# A helical minibinder on a calcium-binding protein

We begin with an 85-residue minibinder whose helices lie across the strands and neighbouring loops of its target, a calcium-binding protein. Every structure and binding effect here is predicted by computation rather than measured in a laboratory.

Here is the target: MNTTLKRAVGPAVAAGLLVTALATPAAAQTPGSTVFRLFGSAYLSARAGVANEVTATVDGGRLILTDTKGLAVGGGCIRLSPTSADCGSVTSTGRLSVGLGDGDDSFKGSTISLRTLVDAGLGKDNVATGSGGDTVGVSDGVGNDTVDCGAGSDLVFRDAGDTIVNCEQRY

And here is the starting design: VKKNLSTRALFRGHALLLQLRKAKTKKDKIRLADATIDNLDVSLEDMYYGFINAYAERNGLSFEEAEKKAADFWNLFEKRWKLKQ

Here is the predicted structure of the unmutated complex.
């Protein structure tokens, strides 16, 4: 078998990961989201059609990302379990960017101080961000989302019918 | 300003602007453009107007001034988009 992972990239479903190169198992087991780092920021990209349950916490100065629906772990993050990864030092991380995709998703990041950008996407989503200046998009054309931006100066992009608390600027 | 943009297009433009402020090198800007394009869920046209509107608002500029100042990045973005078609 001469097939090897070349440059860690290929036809992947999320965040540019090569599923066939990183894990050659059958595609019947698909992670709920992918985590990786890019230019000093941490990213979580959720798979379409999954009700992702994502958390972000800090442990020992490290950013810990979880998804109960499972994680694929990309460059810059280190796997801790099937559902969790260490995505680097918070002091070297400029932003956490989260894309939840479609599905009824949740993101719980109320305890972190990183600037957080959340794209909740389609579906009925529940988003809690922590301190710092956060930006949350729940504008999918259908109300039903719940957002708590937490402390700080935060910005939300929403639809009528969304429940928004502690978000200082609203579009 | 072009037509009323959806709130989704406004969000995508604002998100791109925030991420661009962290991308200091051309290599990082290319990586940002590629990642954005791989997950693009609005038209290229709506992405443009959302981005320029966010740029104008953030910097206190007219739309036309924002277009001029953002042209280098947008030309790079559009080039990357064409390569991925």
């Amino acid at each position: 078998m001469n097939t090897t992972l070349k440059r860690a990239v290929g036809p992947a479903v999320a965040a540019g990961l090569l599923v066939t190169a990183l894990a050659t198992p059958a595609a019947a087991q698909t992670p709920g989201s992918t985590v990786f780092r890019l230019f000093g920021s941490a990213y979580l990209s959720a798979r379409a059609g999954v009700a992702n349950e994502v958390t972000a916490t800090v442990d020992g100065g490290r950013l810990i990302l979880t998804d109960t629906k499972g994680l694929a772990v990309g460059g810059g993050c280190i796997r801790l379990s099937p559902t969790s990864a260490d995505c680097g030092s918070v002091t070297s991380t400029g932003r956490l960017s989260v894309g939840l995709g479609d599905g009824d998703d949740s993101f719980k990041g109320s305890t972190i101080s990183l600037r957080t950008l959340v794209d909740a996407g389609l579906g009925k989503d529940n988003v809690a961000t922590g301190s710092g200046g956060d930006t949350v998009g729940v504008s999918d054309g259908v109300g039903n989302d719940t957002v708590d931006c937490g402390a700080g100066s935060d910005l939300v992009f929403r639809d009528a019918g969304d429940t928004i608390v502690n978000c200082e600027q609203r579009y | 300003v072009k037509k009323n943009l959806s709130t989704r297009a406004l969000f995508r433009g604002h998100a791109l602007l925030l991420q661009l402020r962290k991308a200091k090198t051309k290599k990082d800007k290319i990586r940002l453009a590629d990642a954005t394009i791989d997950n693009l869920d609005v038209s290229l046209e709506d992405m443009y107007y959302g981005f320029i509107n966010a740029y104008a608002e953030r910097n206190g500029l007219s739309f036309e001034e924002a277009e001029k100042k953002a042209a280098d990045f947008w030309n790079l973005f559009e080039k990357r988009w064409k390569l991925k078609q």

On binder helix 1, Phe11 sits among the target's Leu117, Asp119, Val136, Gly137 and Phe157. Binder helix 2 rests against the target's Leu38 and Phe39, and helix 3 reaches target Tyr171. At each step we edit the running best and compare the variant with it.

## The target-facing sides of helices 1 and 2

If you make A35M in this binder, predicted binding goes down. Binder Ala35 has no stable contact with the target, and the methionine variant cannot be placed reliably, so the contacts offer no explanation. We keep the starting design.

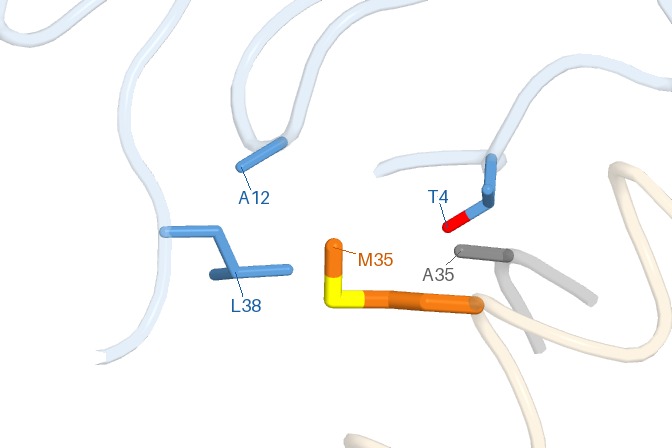
A35M near target Leu38, with the old side chain in gray, the new one in orange and target residues in blue. In every panel, a dashed line is a polar contact in that particular model; only those that persist from model to model count as bonds in the text.

Predicted affinity for the A15Y variant goes down. Binder Ala15 lies against target Leu117. A tyrosine may be too bulky there, although the variant's position on the target is too uncertain to tell.

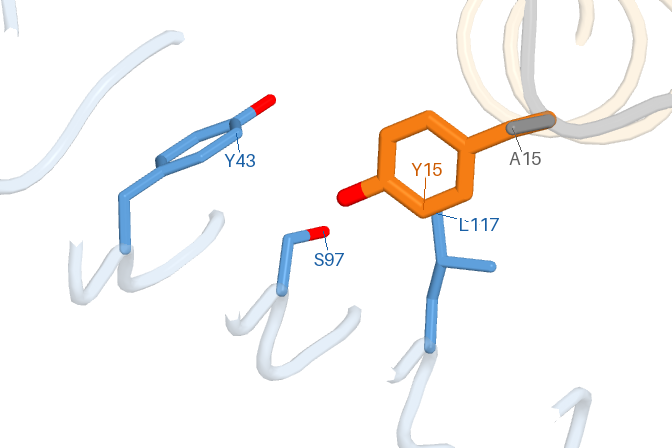
A15Y, overlaid on the earlier design's pose, with target Tyr43, Ser97 and Leu117.

K22D appears to improve predicted binding greatly. Binder Lys22 holds a positive charge close to target Arg115. With aspartate, the binder shifts its position, and the new side chain forms a salt bridge with target Arg95 and a hydrogen bond with target Ser41. The gain probably comes from exchanging repulsion for attraction. This becomes the running best.

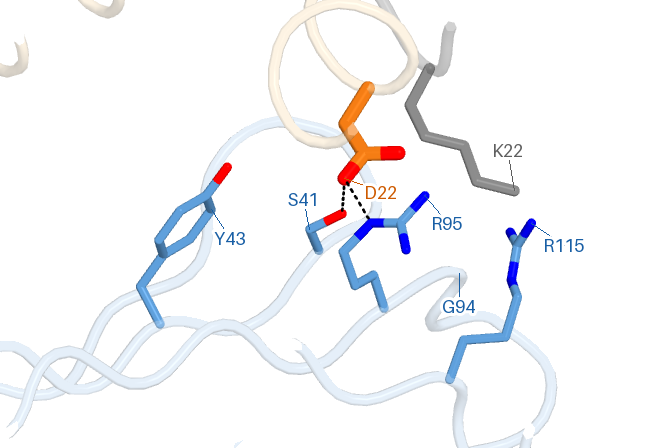
K22D with target Ser41, Arg95 and Arg115.

If you now make H14T/R31Q, predicted binding goes up. Binder Thr14 touches target Phe157, as the histidine did. Binder Arg31 only grazes target Leu38, whereas Gln31 settles against target Phe39. The binder's Leu32 and Glu57 also gain packing against target Phe39 and Tyr171, respectively. We cannot divide the credit between the edits, and we carry both forward.

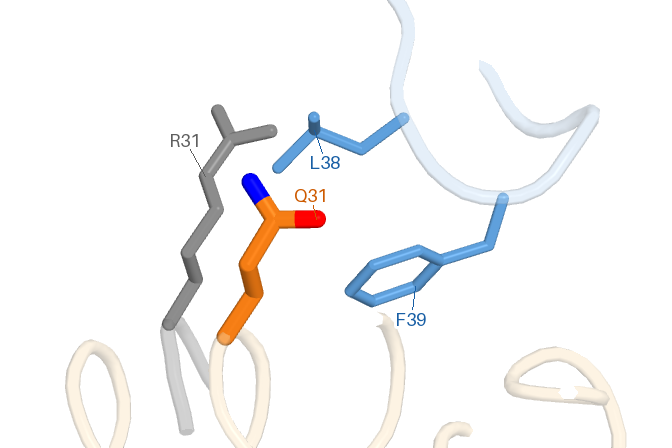
R31Q with target Leu38 and Phe39.

Predicted affinity for the L32F variant falls. Binder Leu32 leans on target Phe39. The phenylalanine keeps that contact and reaches target Tyr43, but binder Glu57 stops packing against target Tyr171. Perhaps making room for the ring disturbs the fit elsewhere.

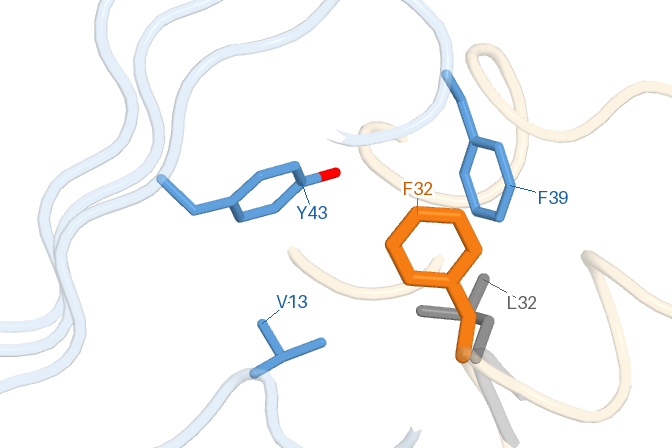
L32F near target Phe39 and Tyr43, with the old binder overlaid on the new pose.

Q19S/D28W appears to impair modelled binding severely. Binder Gln19 hydrogen-bonds to target Ser97 and touches target Leu117, while binder Asp28 lies against target Phe39. Serine may be too short, or tryptophan too large, but the variant has no dependable placement and neither edit is tested alone.

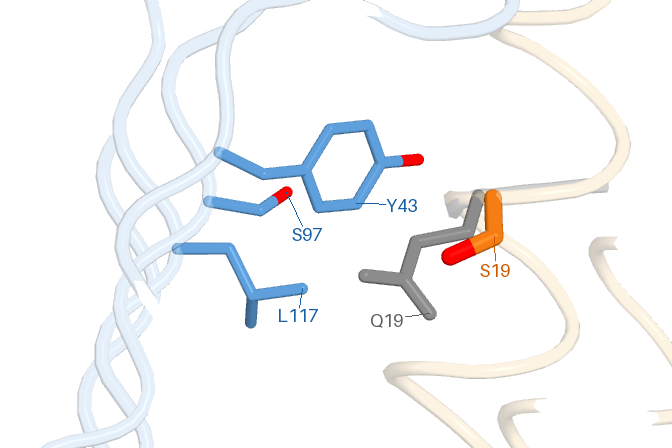
Q19S, overlaid on the earlier design's pose, with target Tyr43, Ser97 and Leu117.

## Helix 1 along the strands

If you make A15Y in the current running best, predicted binding drops sharply. Binder Tyr15 keeps the alanine's contact with target Leu117 and adds target Asp119. However, the binder's Phe11 and Gln19 both come off Leu117, even as its Leu18 moves onto it. The large ring seems to displace its own neighbours.

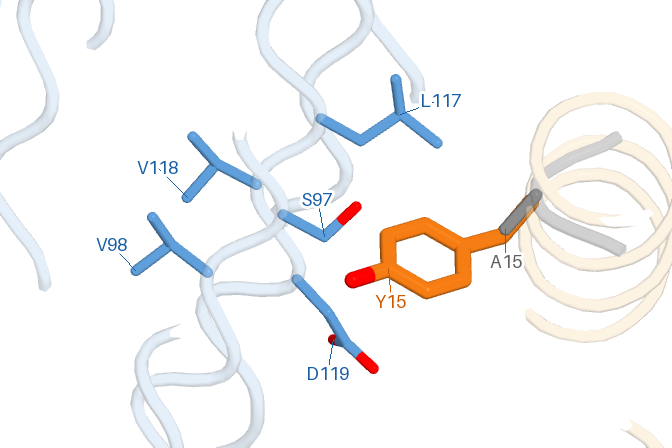
A15Y with target Ser97, Leu117 and Asp119.

Predicted affinity for the T7S/N53D variant stays about the same. Binder Thr7 rests on target Ser139 and Phe157, while the serine instead hydrogen-bonds to the backbone of target Arg158 and Tyr171. Binder position 53 makes no lasting contact either way. It looks like an even trade, and we keep neither edit.

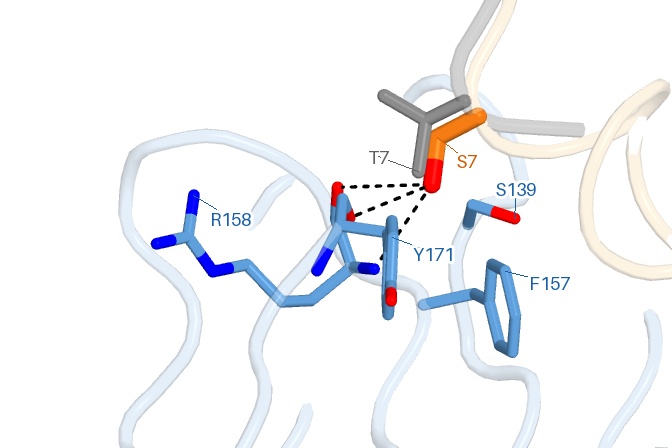
T7S with target Ser139, Phe157, Arg158 and Tyr171.

L18M appears to have little effect on predicted binding. Binder Met18 gives up the leucine's packing against target Thr135 but retains the backbone hydrogen bond to target Arg95, which may not depend much on the side chain. Leucine stays.

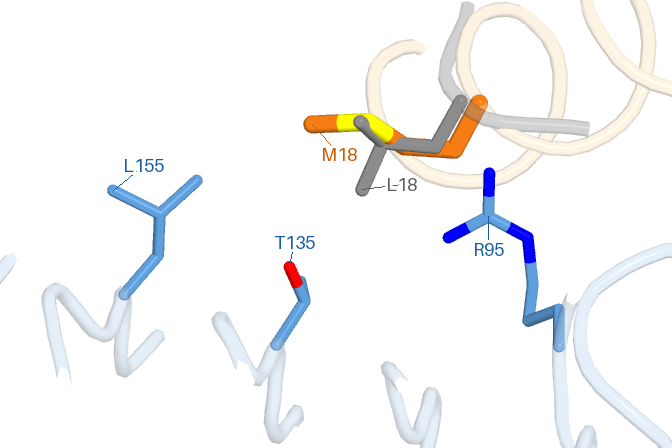
L18M with target Arg95, Thr135 and Leu155.

If you make F11W, computed binding goes down a long way. The tryptophan keeps all the partners of binder Phe11, adds target Val118 and Thr135, and hydrogen-bonds to target Asp119. Those contacts do not explain the loss. One possibility is that the larger ring fits only with strain.

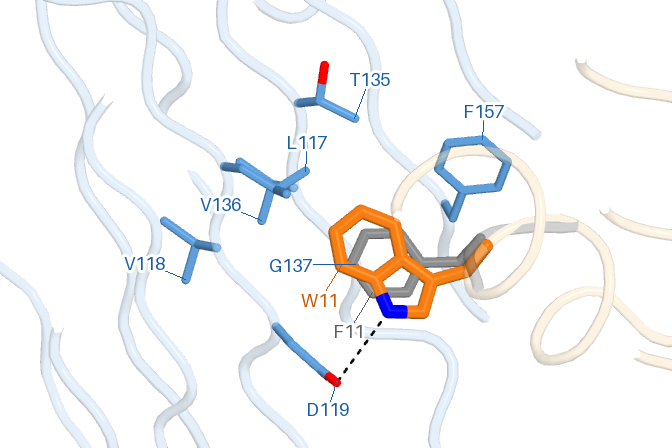
F11W with target Leu117, Val118, Asp119, Thr135 and Phe157.

## The surfaces around target Tyr43 and Leu117

Predicted affinity for A35M, made on the present running best, goes up. Where binder Ala35 has no stable contact, the long, flexible methionine reaches target Leu38 and Tyr43, both good partners for a nonpolar side chain. This same edit is unfavourable in the starting design, so the intervening edits may have positioned helix 2 to use it. We carry Met35 forward.

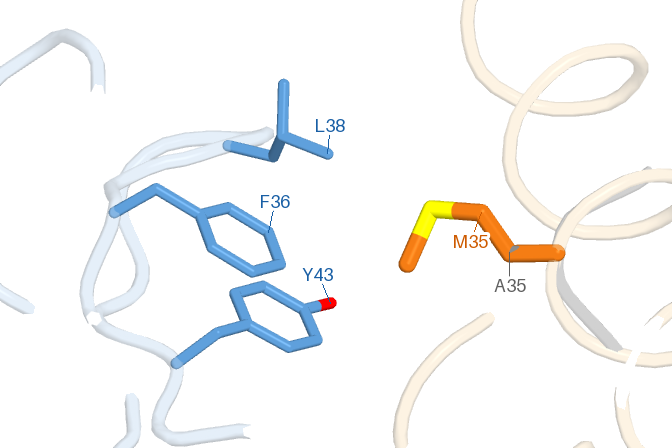
A35M with target Phe36, Leu38 and Tyr43.

F11W, on this new background, appears to impair predicted binding. The tryptophan adds target Val118 to the phenylalanine's contacts, and binder Arg12 gains a salt bridge with target Asp119. Again the added contacts bring no benefit, which suggests that ring shape matters here.

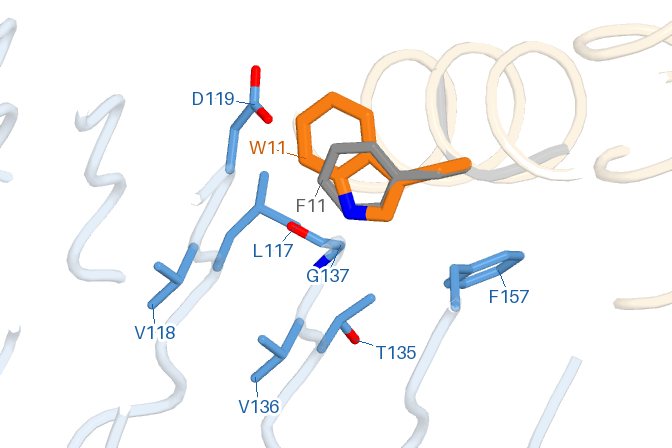
F11W with target Leu117, Val118, Asp119 and Phe157.

If you make A15Y/Q19Y, predicted binding falls steeply. Binder Tyr15 takes over Gln19's hydrogen bond to target Ser97, and binder Tyr19 spreads beyond target Leu117 to Ser41, Tyr43, Arg95 and Ser97. Meanwhile, binder Asp22 loses its hydrogen bond to target Ser41, and binder Arg21 approaches the like-charged target Arg95. Crowding is plausible, but A15Y is unfavourable alone, so we cannot judge Q19Y separately.

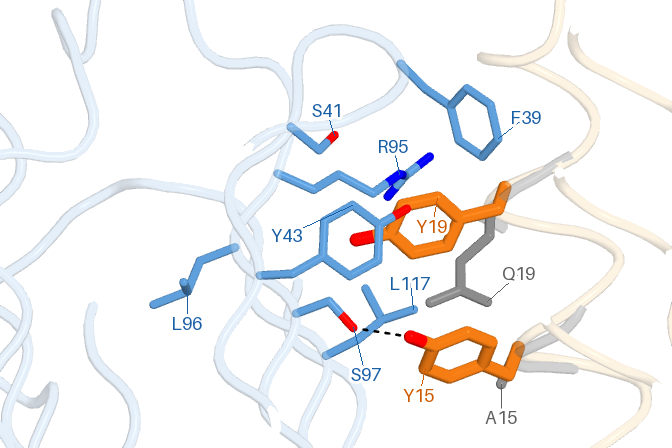
A15Y/Q19Y with target Ser41, Tyr43, Arg95, Ser97 and Leu117.

Predicted affinity for the L18Q variant is essentially unchanged. Binder Gln18 preserves the leucine's contacts and adds a hydrogen bond to target Thr135, while binder Arg58 lets go of target Leu155 and Gln169. The gain and losses may cancel, and the running best stands.

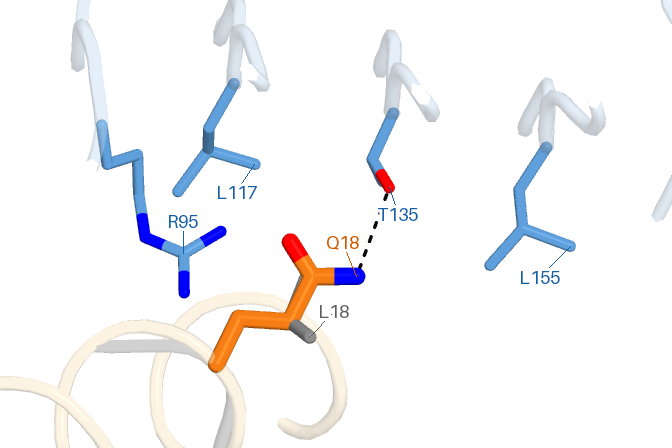
L18Q with target Arg95, Thr135 and Leu155.

## Around target Phe39 and Phe157

Q31L appears to make no real difference to modelled binding. Binder Gln31 touches target Leu38 and Phe39, while the leucine touches only Phe39. A more hydrophobic side chain seems to offer no advantage here, so glutamine stays.

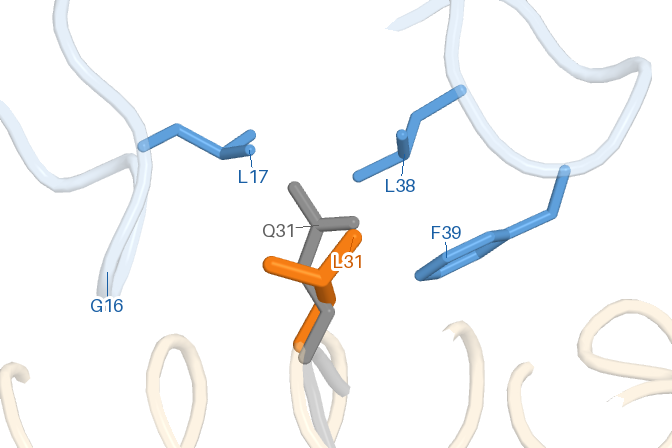
Q31L with target Leu38 and Phe39.

If you make F11L, predicted binding drops heavily. Binder Leu11 still meets target Asp119, Gly137 and Phe157, but lacks the phenylalanine's reach to target Leu117 and Val136. The salt bridge to Asp119 also passes from binder Arg8 to Arg12. A smaller, branched side chain probably cannot cover this surface as the flat ring does.

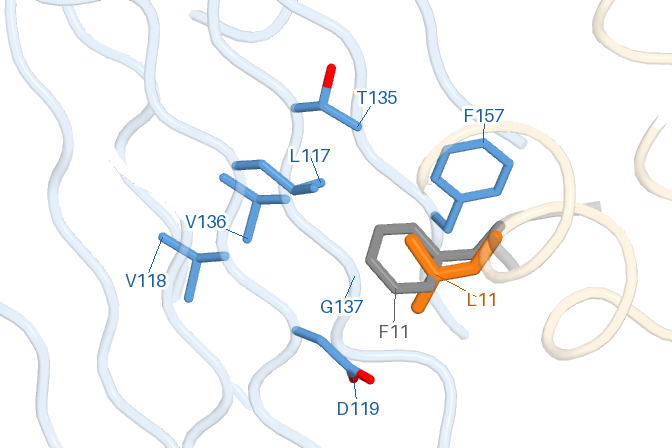
F11L with target Leu117, Asp119, Val136, Gly137 and Phe157.

Predicted affinity for the D28E variant holds roughly level. Either acid at binder position 28 lies against target Phe39, so the extra length seems to add little. Binder Arg58 loses its hydrogen bond to target Gln169 at no evident cost. We keep aspartate.

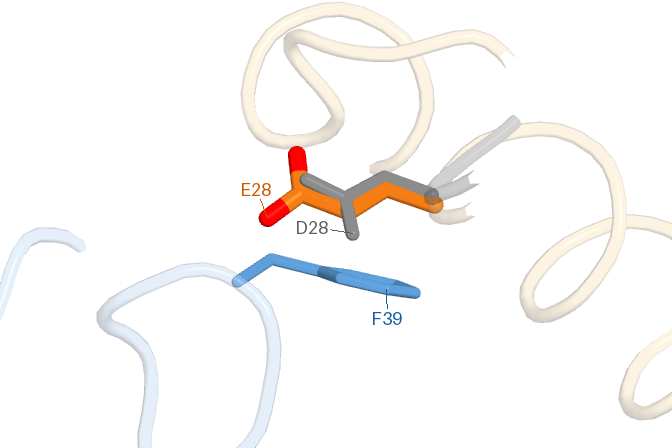
D28E with target Phe39.

## The interface as a whole

The best design overall carries H14T/K22D/R31Q/A35M and is predicted to bind far better than the start, with a confidently modelled interface.

Here is its sequence: VKKNLSTRALFRGTALLLQLRDAKTKKDKIQLADMTIDNLDVSLEDMYYGFINAYAERNGLSFEEAEKKAADFWNLFEKRWKLKQ

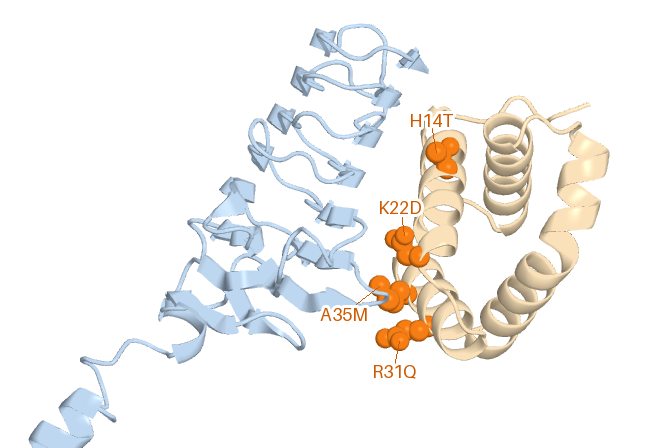
The whole final complex, with the target in pale blue, the binder in pale orange and side chains that differ from the start as orange spheres.

So what does this target want? On binder helix 1, the predictions favor phenylalanine at position 11, spanning target Leu117 and Phe157, with a small alanine nearby at 15. They favor aspartate at 22, facing target Arg95 and Ser41. Glutamine at 19 supplies a hydrogen bond to target Ser97, though its contribution is never isolated.

On binder helix 2, they favor leucine at 32 against target Phe39 and, with the other retained edits in place, methionine at 35 against target Leu38 and Tyr43. The binder's Thr14 and Gln31 are supported as a pair, and its positions 7, 18, 28 and 53 tolerate the substitutions tried, as does 31 when given leucine.

The predictions argue against lysine at binder position 22, tyrosine at 15, phenylalanine at 32, and either tryptophan or leucine at 11. On this surface they favor complementary charge and side chains sized to the available space, and extra contacts alone are a poor guide.